Client: The target is a metal-dependent transcriptional regulator from Staphylococcus: MITDAQKKYLKIIFQLGGDIELVSNKMLSKKLGAAPPSISQMLDRLTEAGFVKSEHYRGVMLTKKGLTYTIEMTNNHEIIKAFFIKVLKVLLQSKKI

The starting nanobody, numbered sequentially like the target, is: QVQLVESGGALVQPGGSLRLSCAASGFTSSLNVMRWYRQAPGKEREWVAGIALIVPRTSYEDSVEGRFTISRDDARNTVYLQMNSLKPEDTAVYYCAATEYYDDDGFKDYWGQGTQVTVSS

Co-folded model of the target and the binder:
Amino acid sequence: MITDAQKKYLKIIFQLGGDIELVSNKMLSKKLGAAPPSISQMLDRLTEAGFVKSEHYRGVMLTKKGLTYTIEMTNNHEIIKAFFIKVLKVLLQSKKI
Amino acid sequence: QVQLVESGGALVQPGGSLRLSCAASGFTSSLNVMRWYRQAPGKEREWVAGIALIVPRTSYEDSVEGRFTISRDDARNTVYLQMNSLKPEDTAVYYCAATEYYDDDGFKDYWGQGTQVTVSS
């Protein structure tokens, strides 16, 4: 089970571009207004749950599990629509191989 | 096997423009992002720009934002980096990179061989 705090972190990581490049603890601290130990502890929990993957002291990126979960819990219809279209294209390409 | 092939690197004068291409092939699963990195002599490789492929989004390193544009051609499985207002400090080998999700919590990076961009009078 994922907590409301963990959901908030995933949304912020996505907002900061965590599906494209590493999001640093510094960027998260600024956005969340949380102390560095709290950031590190939450990122460890998200990593353990498989939602993010960390590069030591550089930051985190969303995994496929993390990205999928974050998109599903958002109310942004355009992001959800684009995600499903891309997933369908990948599946159709895989089957044609 | 996955292959990334960069092209378009050249010698240009300051203020000039150049378009890099990265052709991707051999992917059989979900490719989530393509990125450009650059490495100047004696420096660490640095991220320049990225484009998310599942949810179309772009992001840029601060020093290139407004000058460089990353774009994608899905039909050709190719990513471009349009570089305008080039400066001598943009001189570097430019690498294309791609990230492929191989399962729900794992991903793998692939790298091209690089293409040289030189900005000099």
């Amino acid at each position: 089970m994922i907590t409301d705090a963990q959901k908030k972190y995933l949304k912020i990581i996505f907002q900061l571009g965590g599906d494209i490049e590493l999001v640093s603890n510094k960027m998260l601290s600024k956005k969340l207004g949380a102390a560095p130990p709290s950031i590190s502890q939450m990122l460890d929990r998200l990593t353990e749950a498989g939602f993010v993957k960390s590069e030591h002291y550089r930051g985190v990126m969303l995994t496929k599990k993390g990205l999928t979960y974050t998109i599903e819990m958002t109310n942004n219809h355009e992001i959800i629509k684009a995600f499903f279209i891309k997933v369908l294209k990948v599946l159709l390409q895989s089957k044609k191989i | 096997q996955v292959q990334l092939v960069e092209s378009g690197g050249a010698l240009v004068q300051p203020g000039g423009s150049l378009r890099l291409s990265c052709a991707a092939s051999g992917f059989t699963s979900s490719l989530n992002v393509m990125r450009w990195y650059r490495q100047a002599p004696g420096k660490e490789r640095e991220w320049v720009a990225g484009i998310a492929l599942i949810v179309p989004r772009t992001s840029y390193e601060d020093s290139v934002e407004g000058r460089f544009t990353i774009s994608r051609d899905d039909a050709r499985n190719t990513v471009y980096l349009q570089m305008n207002s080039l400066k001598p400090e943009d001189t570097a080998v430019y690498y294309c990179a791609a990230t492929e999700y191989y399962d729900d919590d794992g991903f793998k990076d692939y790298w091209g061989q690089g293409t040289q961009v030189t900005v000099s009078s």

Consultant: Structures and outcomes here are computational, with a model rather than an assay settling each verdict.

Client: What do G50S and F107I do to the nanobody in the first round?

Consultant: The pair is strongly disfavored by the calculation, so the starting design stays as the template, our running best. There, binder G50 only grazes target I20, while F107 in CDR3 rests against target K53 and M61. The variant has no reliable pose. Losing the aromatic ring may matter, but neither mutation is tested alone.

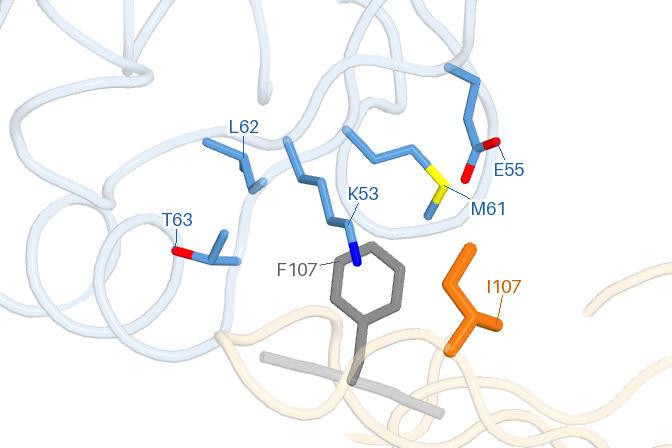
F107I beside target K53, M61 and T63, with the old side chain gray, the new one orange and target residues blue. The close-ups each come from a single predicted structure, whose polar contacts are dashed; the text goes by what most predictions agree on, which may be fewer bonds.

Client: How about R35F with T58V?

Consultant: This scores far below the template and is dropped. R35 in CDR1 forms a salt bridge with target E21 and hydrogen-bonds to the backbone of target I20, which binder T58 hardly reaches. The variant cannot be placed confidently, but phenylalanine can make neither polar interaction, so R35F is the likelier cause.

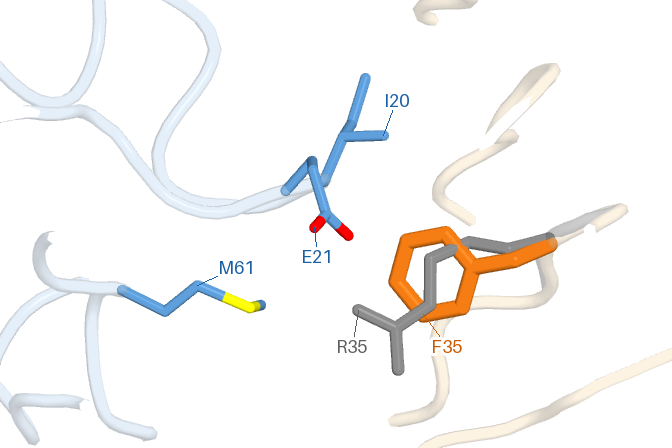
R35F near target I20, E21 and M61, with the variant laid onto the earlier pose.

Client: And R35N together with Y101N?

Consultant: By the model, it is much less likely to bind, and no dependable pose emerges. Asparagine is neutral, so it cannot replace the salt bridge to target E21. It is probably also too short to stand in for Y101, which hydrogen-bonds to the backbone of target L62 and lies against target T63 and K64. The template stands.

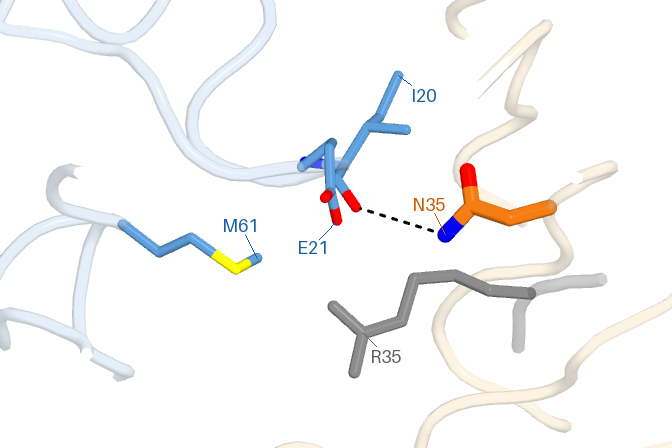
R35N with target I20, E21 and M61.

Client: What happens with V33P and D105T?

Consultant: The variant outperforms in silico and becomes the template. P33 keeps valine's contact with target I20 and adds target M61, both suitable partners for a nonpolar ring. T105 still meets target G50 but trades target T63 for K65. Binder F107 also gains a backbone hydrogen bond with target K53, although binder D109 now sits near the like-charged target E55. Either mutation could supply the benefit.

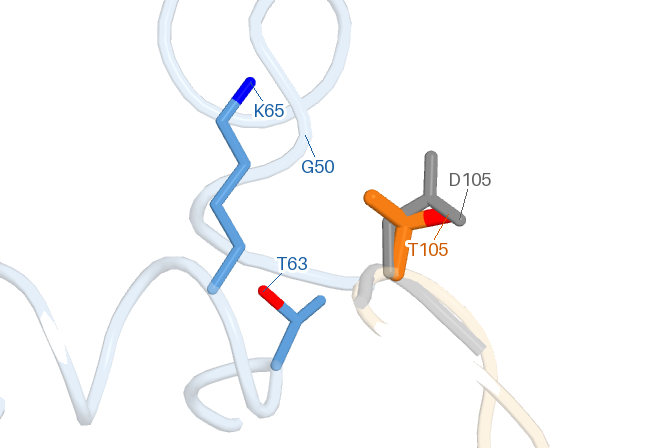
D105T with target G50, T63 and K65.

Client: What does Y101H do by itself?

Consultant: It is predicted to bind more weakly, so tyrosine stays. Histidine still lies against target T63 and K64 but loses the hydrogen bond to the target L62 backbone. That suggests a ring is not enough without the reach of tyrosine's hydroxyl.

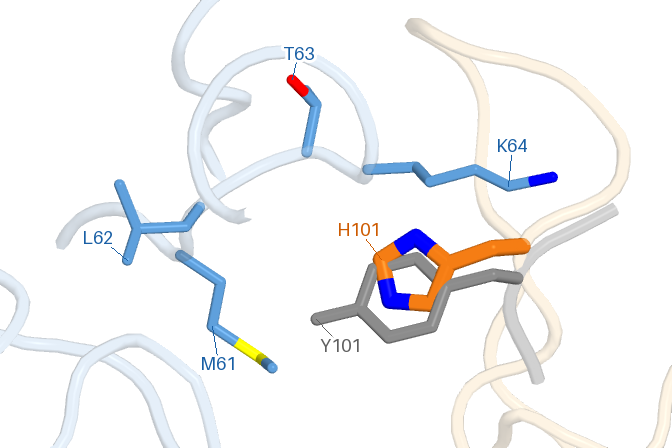
Y101H beside target L62, T63 and K64.

Client: And Y101L?

Consultant: The calculation disfavors it heavily, and it is discarded. There is no trustworthy pose to inspect. Leucine offers neither a hydroxyl for target L62 nor a flat ring for target T63 and K64, which may be why it fares worse than histidine.

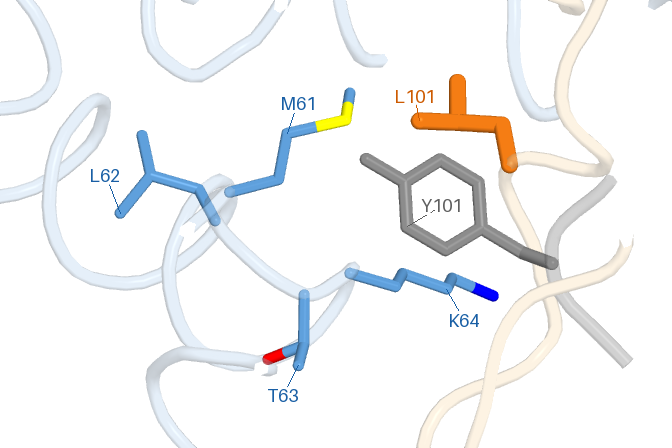
Y101L beside target L62, T63 and K64.

Client: What about Y101G combined with F107Y?

Consultant: It underperforms badly in silico, leaving the template unchanged. Glycine removes the side chain that engages target L62, T63 and K64, while F107Y adds a hydroxyl to the ring lying on target K53, M61 and T63. The pose is uncertain, and since losing Y101 could explain everything, F107Y cannot be judged.

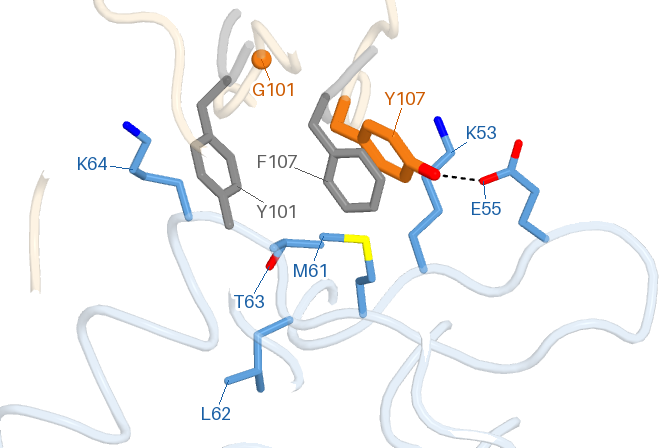
F107Y and Y101G among target K53, M61, L62, T63 and K64.

Client: How does the round with A52G and G106D go?

Consultant: This design is predicted to bind more tightly and takes over as the template. G106 has no steady contact, whereas D106 lies against target K53 and forms a salt bridge with it. A52G reduces packing on target I20 to a light touch, while binder I54 gains target F14 and I79. The new charge pair is a plausible cause, though it is not isolated.

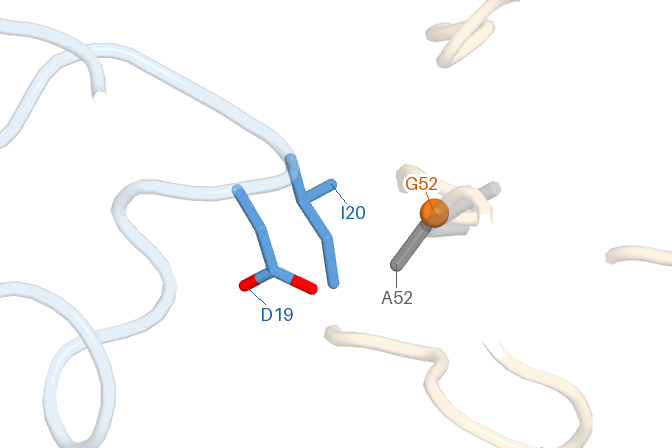
A52G next to target D19 and I20.

Client: What comes of D104E with F107I?

Consultant: It scores below the template and is set aside. E104 keeps the backbone hydrogen bonds to target K64 and K65, but loses the one to target T63 and the salt bridge with K64. I107 still touches target K53, yet gives up its backbone hydrogen bond there and its packing on target M61 and T63. Even conservative swaps can disturb this loop's fit.

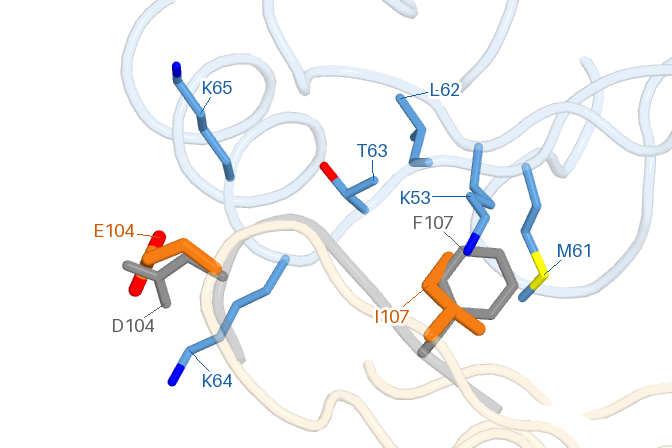
D104E and F107I with target K53, M61, T63, K64 and K65.

Client: And L31I alone?

Consultant: The calculation favors it, and it joins the template. L31 in CDR1 touches target K86 and V90, while I31 has no steady partner. Elsewhere, binder N32 gains a hydrogen bond to the target D19 backbone, and binder P33 and I54 pick up target I20 and L67 respectively. Binder R35 loses its hydrogen bond to target I20, and packing on target E21 thins. The benefit seems indirect, perhaps through a changed loop shape.

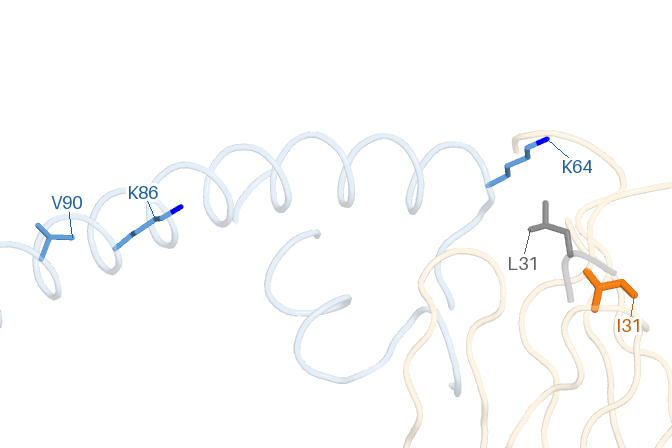
L31I with target K64, K86 and V90.

Client: What do T105Q and F107Q give?

Consultant: They make binding far less likely, by the model, and neither is kept. Q105 holds target G50 but loses target K65. Q107 retains target K53 and T63 but loses target M61, whose nonpolar side chain presumably prefers phenylalanine to an amide. The hydrogen bond from binder N32 also disappears.

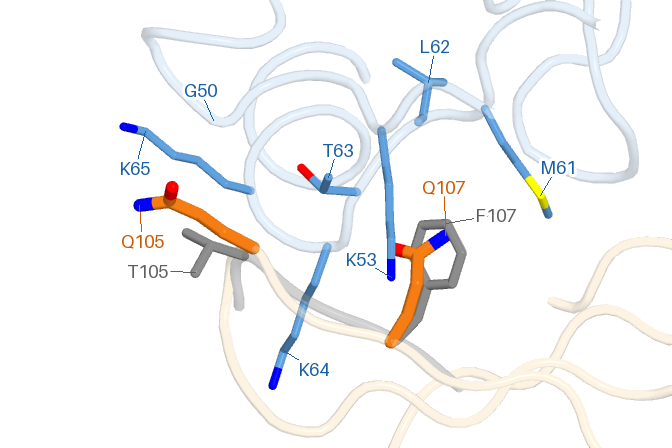
F107Q and T105Q near target G50, K53, M61 and K65, with the old binder laid onto the new pose.

Client: How about I54M, D104Q, T105E and F107T together?

Consultant: Predicted binding is much weaker, so the template holds. The pose shifts, with M54 meeting target I71 instead of L67. Q104 preserves the backbone hydrogen bonds, and E105 adds a salt bridge to target K65. T107 hydrogen-bonds to target K53 but loses all of phenylalanine's packing. The new polar contacts apparently fail to compensate, though no single mutation can be blamed.

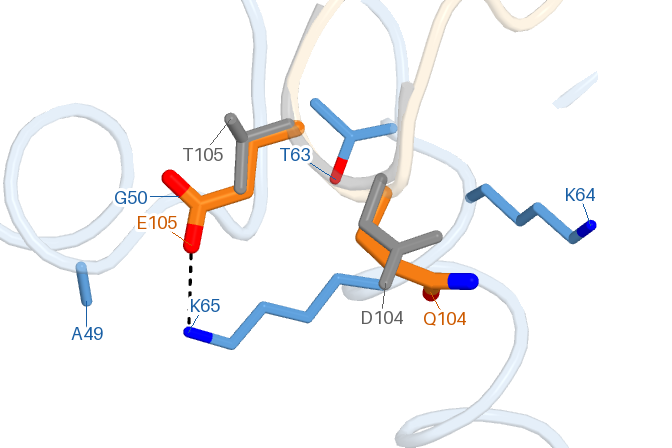
D104Q and T105E near target G50, T63, K64 and K65, with the old binder laid onto the new pose.

Client: And S59V with Y101Q?

Consultant: The pair underperforms in silico and is not adopted. V59 contacts target I20, as serine does. Q101 merely brushes target K64, losing tyrosine's packing and its hydrogen bond to target L62, and binder N32 loses its bond too. The earlier single mutations at 101 point to Y101Q.

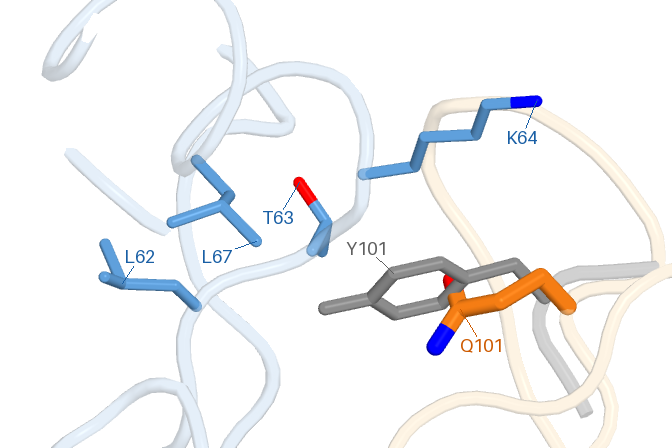
Y101Q with target L62, T63, K64 and L67.

Client: What is the effect of S30Q, R35K, S59L and T105D?

Consultant: This combination scores above the template and replaces it. Q30 skims target K64 as serine does, K35 keeps the salt bridge to target E21, and L59 stays on target I20. The restored D105 touches target G50 but not K65. Leucine may suit the nonpolar I20 better than serine, but the contacts do not clearly explain the gain.

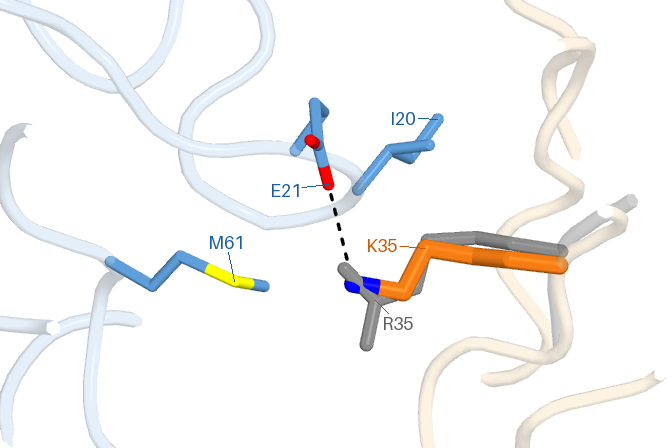
R35K beside target I20, E21 and M61.

Client: What does I54L do?

Consultant: It scores about level with the template, so isoleucine stays. L54 keeps target L67 and adds target F83 and K86, while binder N32 loses its hydrogen bond to target D19. The gains and the loss may cancel.

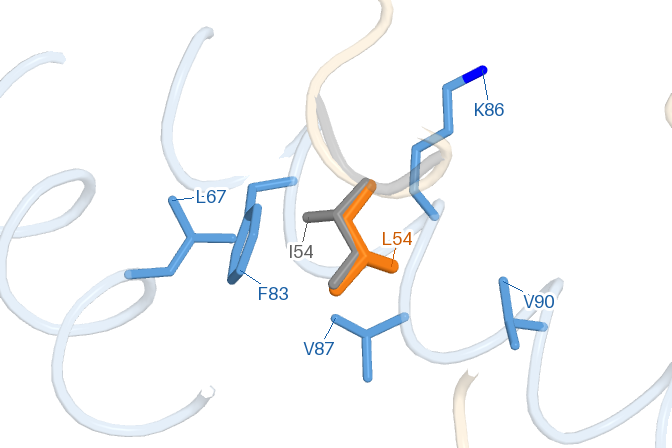
I54L near target L67, F83 and K86, with the old binder laid onto the new pose.

Client: And K35Y?

Consultant: It is disfavored by the calculation, and lysine stays. Tyrosine loses the salt bridge to target E21 and only grazes target I20, and binder Y37 loses its hydrogen bond to that glutamate. This suggests position 35 needs a positive charge.

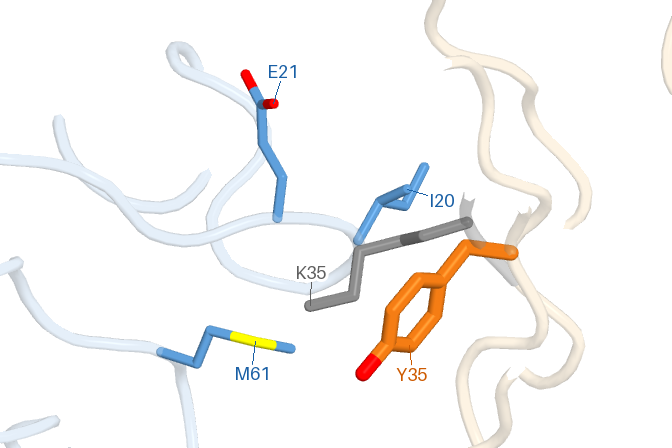
K35Y beside target I20, E21 and M61.

Client: Which design comes out best overall?

Consultant: The one carrying S30Q, L31I, V33P, R35K, A52G, S59L and G106D, with position 105 back at aspartate. It scores far above the start and has a confidently predicted interface: QVQLVESGGALVQPGGSLRLSCAASGFTSQINPMKWYRQAPGKEREWVAGIGLIVPRTLYEDSVEGRFTISRDDARNTVYLQMNSLKPEDTAVYYCAATEYYDDDDFKDYWGQGTQVTVSS

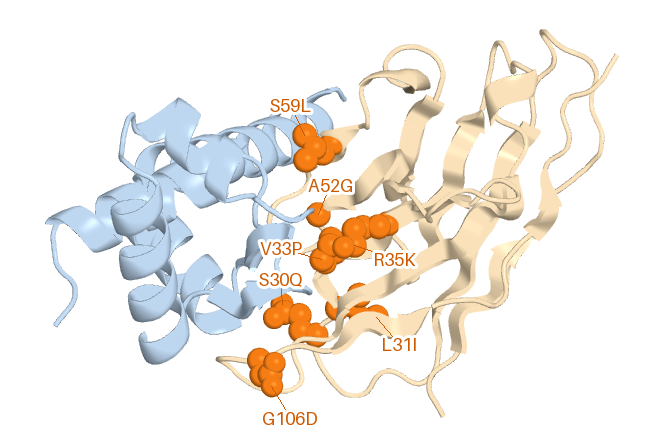
The final complex, with the target pale blue, the binder pale orange and side chains that differ from the start as orange spheres.

Client: So what does this target want from a binder?

Consultant: In CDR3, the predictions favor tyrosine at 101, bonding to the target L62 backbone, and phenylalanine at 107, covering target K53, M61 and T63. Between them, binder D104 pairs its backbone with target K64 and K65, and D106 offers a negative charge to target K53.

Around the target's D19 to E21 loop, they favor lysine or arginine at 35, helped by binder Y37, against target E21. Binder R57 and N32 engage target D19, while nonpolar P33 and L59 sit on target I20. Hydrophobic residues at 54 and 55 meet target F14, L67 and I71.

The predictions argue against removing the charge at 35 or replacing Y101. Every variant lacking F107 also underperforms, though always alongside other mutations. Extra contacts alone, as at position 54, do not ensure tighter predicted binding.